# Recognizing an Acidic Face: A Nanobody Against a NIPSNAP Domain Protein

One arginine stands out on this site. It sits in a strand on a face crowded with aspartate and glutamate, a lone invitation to a negative charge where most of the surface calls for positive ones. The target is a NIPSNAP domain-containing protein from Erythrobacteraceae, and the binder is a nanobody.

Target sequence: MFKFTKLLAASATLALLATPAQAQEAEEARTSYRITMIDLADGADNRWAELQETMFAPARAAAGLAPVTVHWVMMNPDYDLMLVMELPRGMSTFDTHANAERESFFAELARMAGSDEAMEALGAEYDELIEDELVLFTHTHP

Starting nanobody: QVQLVESGGGLVQAEGSLRLSCLVSGDTFGRYALGWYRQAPGKQREFVARIFGSGRTHYADSVRGRFTISKDNSKKTLYLQMGSLQPEDTAVYYCRLGGFRDYWGQGTQVTVSS

The two are predicted to dock like this:
């Protein structure tokens, strides 16, 4: 066991030698997810489901992305939906400046919408369907 | 490409006021909902306020009556006027461009001292 008082360099060296391989191995064994809990606006269920079926899921598929798993929540007064999205690049998928998956999805969705005006209308409508949401980031252990 | 940049955070005494701003770059400011969220140390990020494209607003119960969300379309800027601030309002405050677009800013620190 290394002493960490005045030998910070030794402690840092041990951390570097132990960290890269083991951390990389652990990250490769884990699956990361974005979980979105949604409280839908009153009366929004059918329209939300329709947009998923007719627009969002097809756009994800056209972009080559894994489908979002949709759970309709039972016996919970706070949330109607739990969406599970696998993060293929782990936590690095949160970089909004250079997220290629996100860019591909929105490009396909814009093509399906047909115009900038239709894309804005779709987004405005979607936002009105959501009363509240909670985002969680999770991972699994093998 | 969309960027959201928050400003206006800082240290303020209890019962004080701050105004947060969020500049939204890109062509997406229009009709999407915009919102403020906050995260205190050791807690999950929580909803604060939202303004929809229709102009409708929604507030968390903990801030209703003390905070006011607004926007200026010509300046592409979202605002949060925070009044009657309390120590429990201490958090990093994040600007968000709607659930549909789901873009987040990097946050601005608000610290309320007793």
């Amino acid at each position: 066991m290394f002493k960490f008082t005045k030998l910070l360099a030794a402690s840092a060296t041990l951390a570097l030698l132990a960290t890269p391989a083991q951390a990389q191995e652990a990250e490769e064994a884990r699956t990361s997810y974005r979980i979105t809990m949604i409280d839908l606006a009153d009366g929004a269920d059918n329209r939300w489901a329709e947009l998923q079926e007719t627009m969002f899921a097809p756009a994800r598929a056209a972009a080559g992305l894994a489908p979002v798993t949709v759970h309709w929540v039972m016996m919970n007064p706070d949330y109607d939906l739990m969406l599970v999205m696998e993060l293929p690049r782990g936590m690095s998928t949160f970089d909004t400046h250079a997220n290629a998956e996100r860019e591909s999805f929105f490009a396909e969705l814009a093509r399906m919408a047909g115009s900038d005006e239709a894309m804005e209308a779709l987004g405005a409508e979607y936002d009105e369907l959501i009363e509240d949401e909670l985002v969680l980031f999770t991972h699994t252990h093998p | 490409q969309v960027q959201l940049v928050e400003s206006g955070g800082g240290l303020v005494q209890a019962e004080g006021s701050l105004r947060l701003s969020c500049l939204v770059s890109g062509d997406t400011f229009g009709r999407y909902a915009l919102g403020w969220y906050r995260q205190a140390p050791g807690k999950q990020r929580e909803f604060v306020a939202r303004i929809f494209g229709s102009g409708r607003t929604h507030y968390a119960d903990s801030v209703r009556g003390r905070f006011t969300i607004s926007k200026d379309n010509s300046k592409k800027t979202l605002y949060l006027q925070m009044g009657s601030l309390q120590p429990e309002d201490t958090a990093v405050y994040y600007c968000r461009l709607g659930g549909f677009r789901d873009y987040w800013g990097q946050g601005t620190q608000v610290t309320v001292s007793s």

Residues are numbered sequentially along each chain as shown. The arginine is the target's Arg34, and in the starting model the nanobody's Asp102 forms a salt bridge with it. Beside it, the nanobody's Phe100 fills a hydrophobic pocket lined by Phe56, Phe106, Leu109, Met119, Leu122 and Tyr126, while its CDR1 and CDR2 lie along the acidic stretch from Glu120 to Glu131. These effects are calculated, not measured: a model's view of the predicted interface, rather than a laboratory experiment, decides each label, and the structures are modelled too.

## 1. Tryptophan in place of Arg56

Arg56, in CDR2, forms a salt bridge with the target's Glu128. This trial replaces it with a large, uncharged aromatic residue.

The variant is predicted to bind worse, so the starting design remains the baseline. Trp56 finds no steady partner on the target, and the whole pose shifts; Tyr32 loses Glu120 and Gly123 while Tyr37 gains Val135. A likely reason is that tryptophan cannot replace the positive charge that Glu128 attracts.

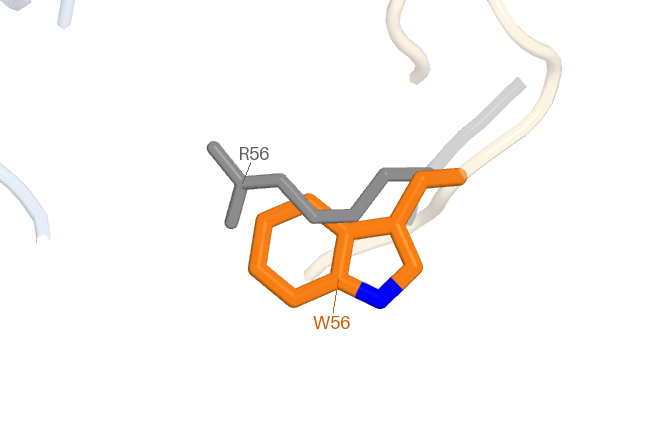
Tryptophan in place of Arg56, with the old side chain in gray and the new one in orange; the old binder is laid onto the new pose, and no target residue (blue elsewhere) is close enough to be drawn. Each close-up shows one of several predicted models, with close polar atoms joined by dashes; the description keeps to bonds found in a majority of the models.

## 2. Lysine in place of Arg56

The same salt bridge to Glu128 is tested again, this time with a substitution that keeps the positive charge.

The modelled interface deteriorates, and the baseline stands. Lys56 only grazes Glu128. Charge alone therefore seems insufficient here; arginine's broader charged group probably engages the carboxylate better than lysine's compact one.

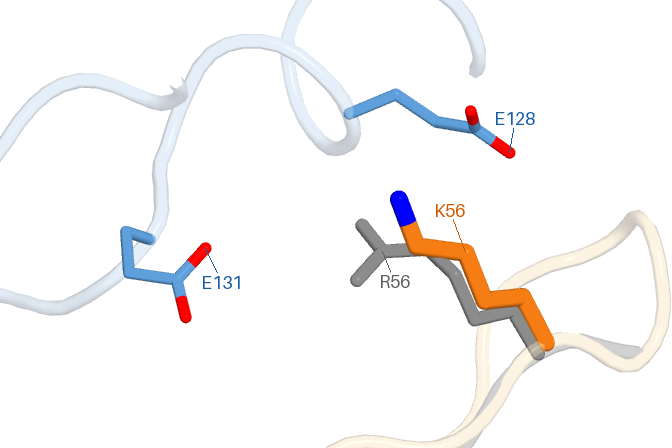
Lysine in place of Arg56, near the target's Glu128 and Glu131.

## 3. Leucine in place of Asp102

Asp102, in CDR3, is the partner of the target's Arg34. Leucine is of similar size but nonpolar and uncharged.

This substitution is predicted to be strongly deleterious, and the baseline is unchanged. The model no longer settles on a reliable placement for the complex, so no new contacts can be read from it. The loss of the negative charge facing Arg34 is the likeliest cause.

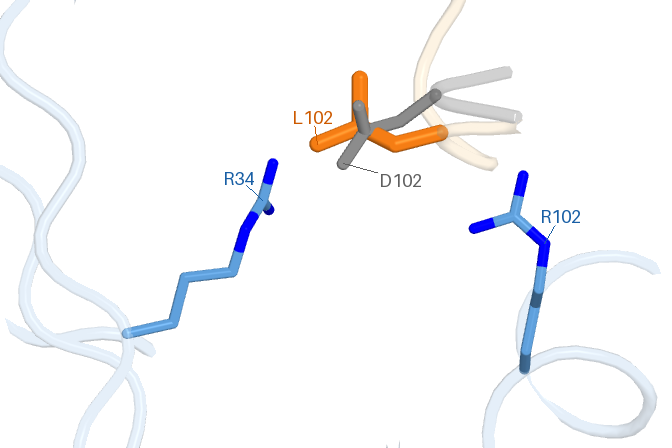
Leucine in place of Asp102, laid onto the earlier design's pose, with the target's Arg34 and Arg102.

## 4. Glutamine in place of Arg96

Arg96, in CDR3, makes a salt bridge with the target's Glu133, although it also lies close to the like-charged Arg34. Glutamine is polar but neutral, which removes both the attraction and the repulsion.

The variant is predicted to bind worse and is not carried forward. Gln96 makes only marginal contact with Arg34, Glu133 and Val135, the pose shifts, and Tyr32 loses Glu120 and Gly123. The attraction to Glu133 probably outweighs the awkward proximity to Arg34.

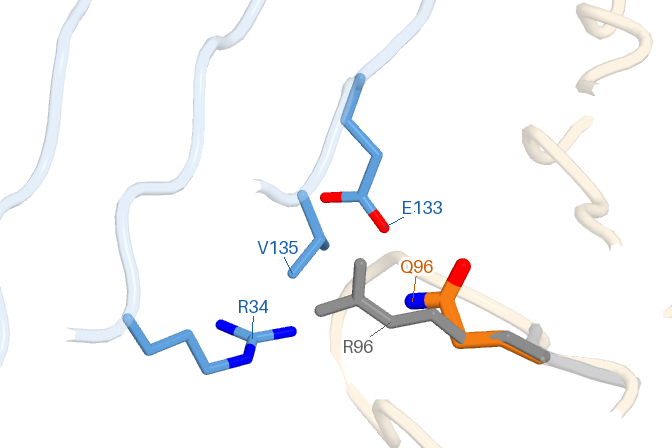
Glutamine in place of Arg96, with the old binder laid onto the new pose, near the target's Arg34, Glu133 and Val135.

## 5. Lysine in place of His58

His58, in CDR2, rests against the target's Glu131. Lysine offers a longer side chain and a firm positive charge.

The substitution is predicted to be neutral, and the baseline is kept. Lys58 does form a salt bridge with Glu131 and a hydrogen bond to its backbone, while Arg31 loses its contact with Ala121. The contacts do not explain why the added bonds bring no clear gain.

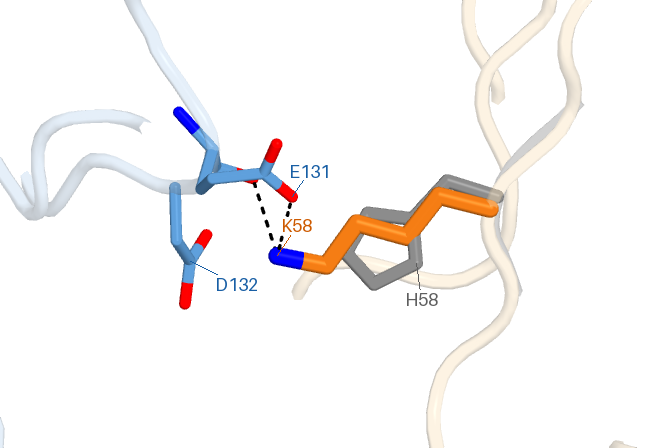
Lysine in place of His58, near the target's Glu131 and Asp132.

## 6. Valine in place of Arg31

Arg31, in CDR1, lies against the target's Glu120 and Ala121 but forms no salt bridge in the model. Valine is shorter, nonpolar and uncharged.

This variant is predicted to bind better and becomes the new baseline. Val31 still touches Glu120, Thr28 now hydrogen-bonds to that same glutamate, and Gln44 reaches Leu134. Perhaps the smaller side chain leaves Thr28 freer access to Glu120.

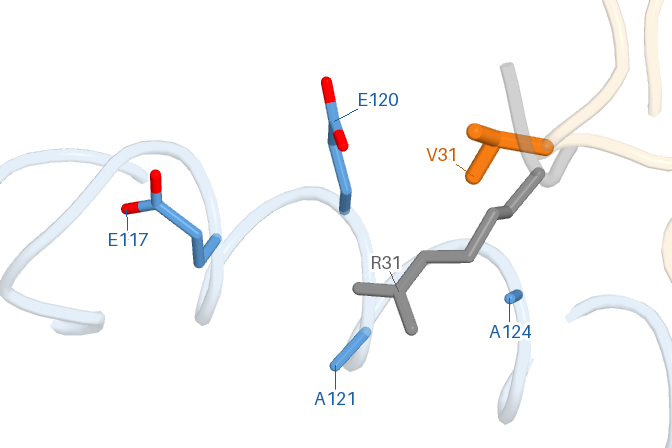
Valine in place of Arg31, near the target's Glu117, Glu120, Ala121 and Ala124.

## 7. Asparagine in place of Tyr32

Tyr32, in CDR1, lays its ring against the target's Glu120 and Gly123. Asparagine is polar but much smaller and has no ring.

The modelled interface deteriorates, and the valine-bearing baseline stays. Asn32 has only slight contact with Gly123, Ala124 and Asp127; the pose shifts, and the contacts made by Thr28 and Gln44 disappear. The lost surface of the aromatic ring is a plausible reason.

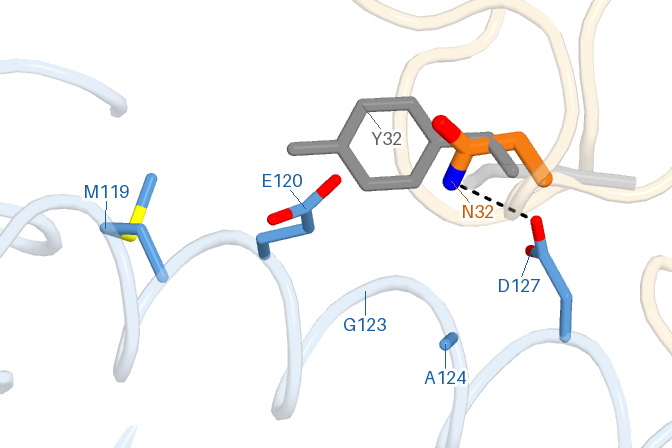
Asparagine in place of Tyr32, near the target's Met119, Glu120, Gly123, Ala124 and Asp127.

## 8. Serine in place of Asp102

In the current baseline, Asp102 pairs with the target's Arg34, and its backbone hydrogen-bonds to the target's Arg102. Serine is small, polar and neutral.

The predicted effect is severely deleterious, so the baseline holds. Ser102 retains the backbone hydrogen bond to Arg102 but loses the salt bridge; Thr28 and Gln44 also lose their contacts. Since the backbone bond survives, the missing negative charge is again the probable culprit.

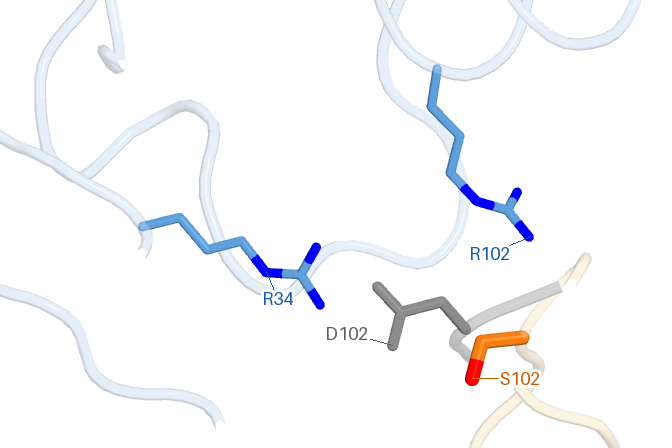
Serine in place of Asp102, near the target's Arg34 and Arg102.

## 9. Leucine in place of Ala33

Ala33, in CDR1, touches the target's Asp127 and hydrogen-bonds to it through its backbone. Leucine adds nonpolar bulk.

The variant is predicted to bind worse and is set aside. Leu33 keeps both contacts and adds Ile130, and Arg50 gains a salt bridge with Asp132. Yet Val31 and Tyr32 both lose Glu120, which suggests that the extra bulk disturbs its neighbors in CDR1.

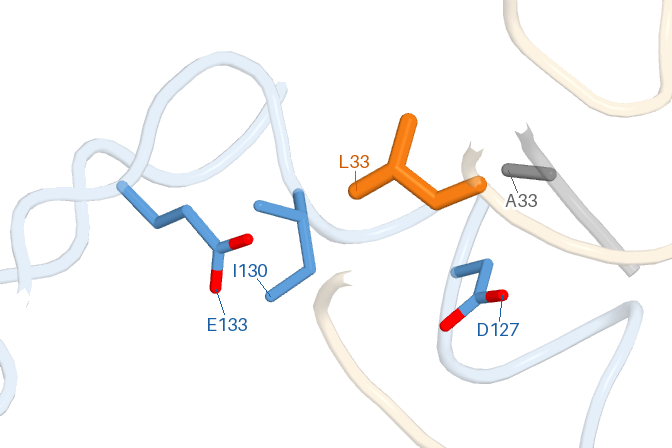
Leucine in place of Ala33, near the target's Asp127, Ile130 and Glu133.

## 10. Phenylalanine in place of Tyr32

The contacts of Tyr32 with Glu120 and Gly123 are probed once more. Phenylalanine preserves the ring and removes only the hydroxyl group.

Even this modest substitution is predicted to be deleterious, and the baseline remains. Phe32 keeps both contacts; the only listed loss is Gln44 against Leu134. The hydroxyl may matter in this polar setting, but the contacts show no bond that it makes to the target, so the result is largely unexplained.

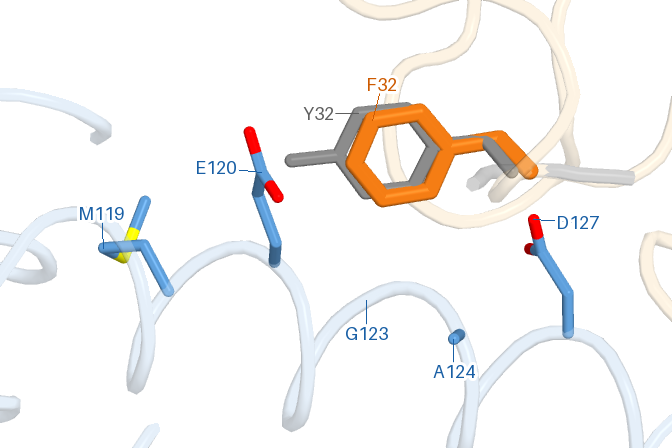
Phenylalanine in place of Tyr32, near the target's Met119, Glu120, Gly123, Ala124 and Asp127.

## 11. Glycine in place of Phe100

Phe100, in CDR3, fills the hydrophobic pocket, and its backbone hydrogen-bonds to the target's Asp127. Glycine removes the side chain altogether.

The modelled interface deteriorates drastically, leaving the baseline as it was. The model gives no trustworthy placement for the complex. Without the aromatic ring, the pocket probably loses the nonpolar contact that anchors the loop.

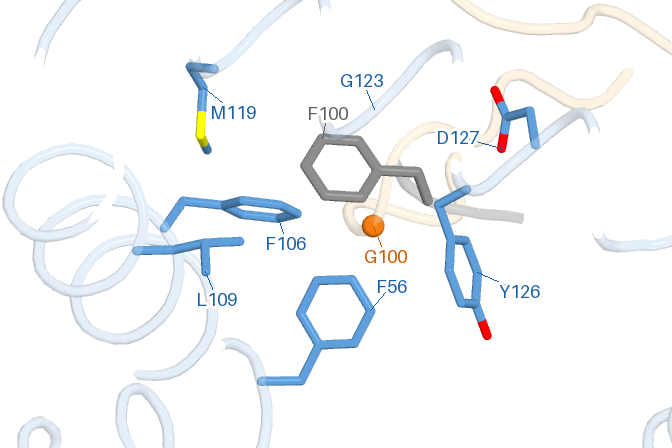
Glycine in place of Phe100, laid onto the earlier design's pose, with the target's Phe56, Phe106, Leu109, Met119, Gly123, Tyr126 and Asp127.

## 12. Glutamine in place of Asp102

Asp102, with its salt bridge to Arg34 and backbone bond to the target's Arg102, now gives way to a longer side chain that is polar but neutral.

This variant is predicted to bind far worse, and the baseline does not change. Once more, no dependable pose emerges. Leucine, serine and glutamine differ in size and polarity but all lack a negative charge, which strengthens the inference that Arg34 needs one opposite it.

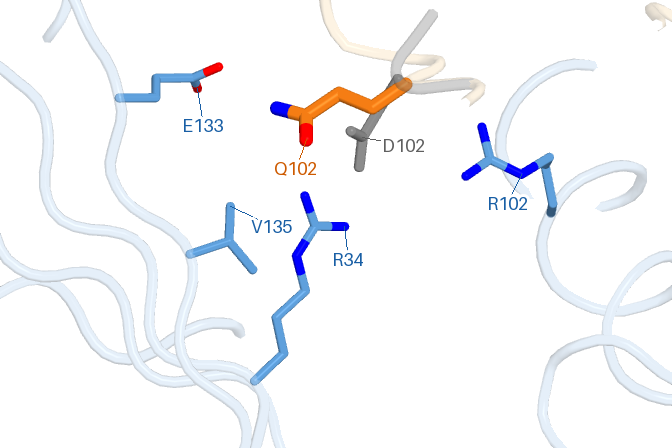
Glutamine in place of Asp102, laid onto the earlier design's pose, with the target's Arg34, Arg102, Glu133 and Val135.

## 13. Asparagine in place of Arg50

Arg50, in CDR2, uses its side chain to hydrogen-bond to the backbone of the target's Glu131. Asparagine can also hydrogen-bond but is shorter and neutral.

The substitution is predicted to be deleterious; the baseline stands. Asn50 bonds instead to the backbone of Glu133 in a shifted pose. New contacts with Phe94 and Val135 appear, but Thr28 and Tyr32 lose Glu120 and Ala33 loses its backbone bond to Asp127. Arginine's reach and charge probably suit this acidic edge better.

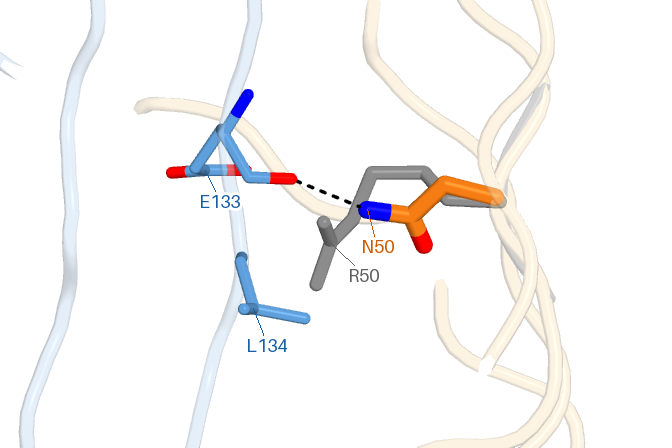
Asparagine in place of Arg50, with the old binder laid onto the new pose, near the target's Glu133 and Leu134.

## 14. Arginine in place of Tyr32

Tyr32, still against Glu120 and Gly123, is exchanged for a long, positively charged residue beside an acidic surface.

The variant is predicted to bind far worse and is not adopted. Arg32 nevertheless forms salt bridges with Glu120 and Asp127 and also touches Gly123 and Ala124. Thr28 loses its bond to Glu120, and Gln44 loses Leu134. The contacts do not account for so large a drop, though new charge pairs evidently do not compensate for the tyrosine in the model.

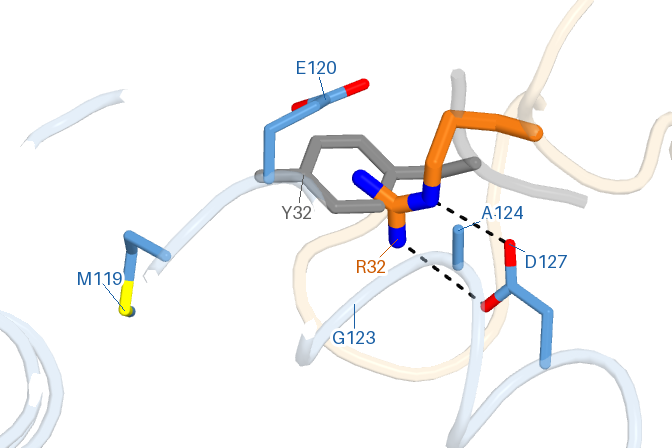
Arginine in place of Tyr32, near the target's Met119, Glu120, Gly123, Ala124 and Asp127.

## 15. Aspartate in place of Arg101

The nanobody's Arg101, in CDR3, hydrogen-bonds through its backbone to the target's Arg102 and lies against Phe106. Aspartate is shorter and reverses the charge.

A large deterioration is predicted, and the baseline is retained. Asp101 has little contact with Arg102, the pose shifts, and Thr28 and Gln44 lose their partners. An acid might have been expected to suit Arg102, so local charge does not explain the result; the shorter side chain's loss of Phe106 may contribute.

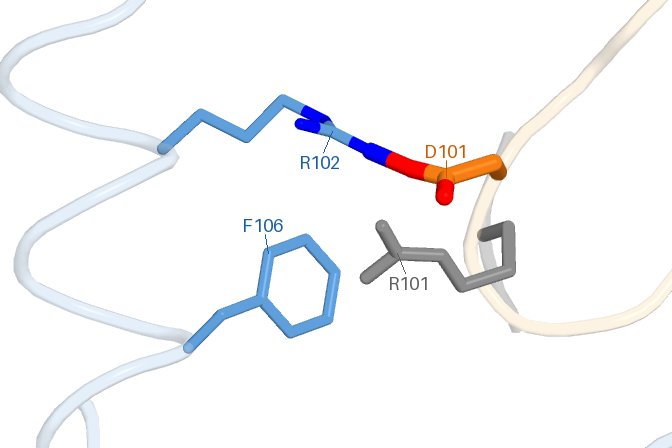
Aspartate in place of Arg101, near the target's Arg102 and Phe106.

## 16. Leucine in place of Tyr32

Here the ring that meets Glu120 and Gly123 is replaced by a branched, nonpolar side chain.

The outcome is predicted to be far worse, with no change of baseline. Leu32 still touches Gly123 but not Glu120, and the backbone bond between the nanobody's Asp102 and the target's Arg102 is lost. Nonpolar bulk seems a poor substitute for a polar aromatic ring at this position.

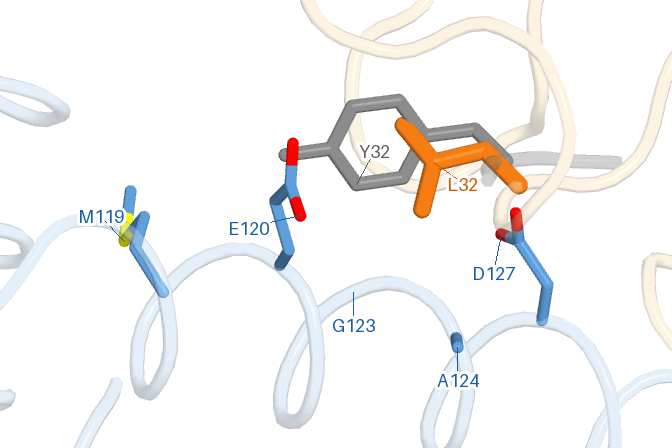
Leucine in place of Tyr32, near the target's Met119, Glu120, Gly123, Ala124 and Asp127.

## 17. Tryptophan in place of Phe52

Phe52, in CDR2, lies against the target's Asp127 and Glu128. Tryptophan is a larger aromatic residue that can also hydrogen-bond.

The modelled interface improves, and this variant becomes the new baseline, carrying Val31 with it. Trp52 keeps both contacts, extends to Glu131, and hydrogen-bonds to the backbone of Asp127; Arg101 loses Phe106. The wider ring and its added polar contact probably explain the gain.

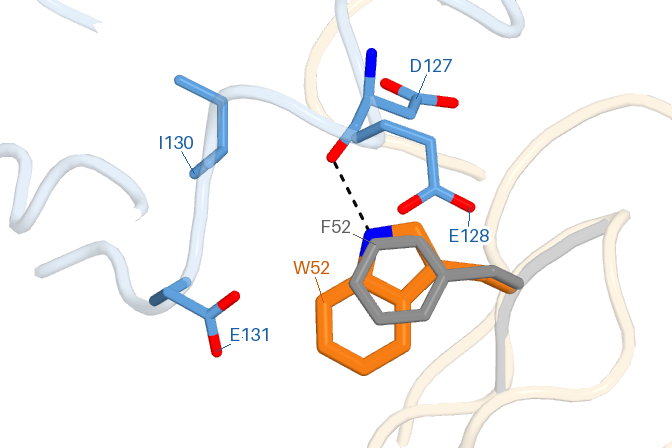
Tryptophan in place of Phe52, near the target's Asp127, Glu128, Ile130 and Glu131.

## 18. Proline in place of Gly99

Gly99, in CDR3, hydrogen-bonds to the target's Asp127 through its backbone. Proline brings a compact nonpolar ring and a more rigid backbone.

The substitution is predicted to be beneficial, and the variant becomes the baseline. The backbone bond disappears, but Pro99 rests against Tyr126, Asp127 and Ile130. The added nonpolar contact may outweigh the lost hydrogen bond.

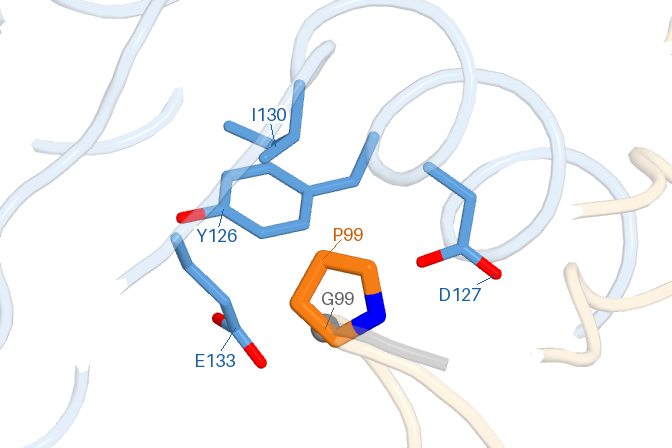
Proline in place of Gly99, near the target's Tyr126, Asp127, Ile130 and Glu133.

## The resulting design

The best design overall carries Val31, Trp52 and Pro99, and is predicted to bind far better than the starting nanobody.

Final nanobody: QVQLVESGGGLVQAEGSLRLSCLVSGDTFGVYALGWYRQAPGKQREFVARIWGSGRTHYADSVRGRFTISKDNSKKTLYLQMGSLQPEDTAVYYCRLGPFRDYWGQGTQVTVSS

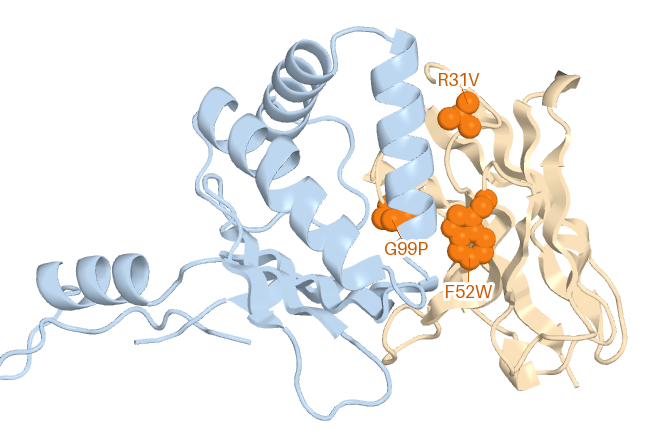
The whole final complex, with the target in pale blue, the binder in pale orange, and the side chains that differ from the start as orange spheres.

## What this target wants from a binder

The predictions favor a binder that pairs one deep aromatic anchor with carefully placed charges. Phe100 supplies the anchor: the pocket around Phe56, Phe106 and Tyr126 calls for a large nonpolar ring, and removing it costs heavily. Position 102 needs a negative charge for Arg34, since none of the three neutral replacements is tolerated; glutamate remains untested.

Facing the acidic residues, arginine is favored at positions 50, 56 and 96. At 56, even lysine falls short. At 50 and 96 only one neutral replacement each was tried, and both shifted the pose, so those lessons are less certain. Position 58 appears more tolerant, accepting histidine or lysine alike.

Positive charge is not a universal remedy, however. At position 31, small, nonpolar valine is favored over arginine, and at 32 tyrosine outperforms asparagine, phenylalanine, arginine and leucine, for reasons the contacts only partly reveal. Position 33 favors a small residue, judging by leucine alone.

Tryptophan at 52 and proline at 99 extend the contact around Asp127, and each improves the prediction when introduced singly. Arginine at 101 is best left in place of an acid. Above all, the predictions advise against neutralizing Asp102, emptying the Phe100 pocket, or trading Tyr32 for extra charge.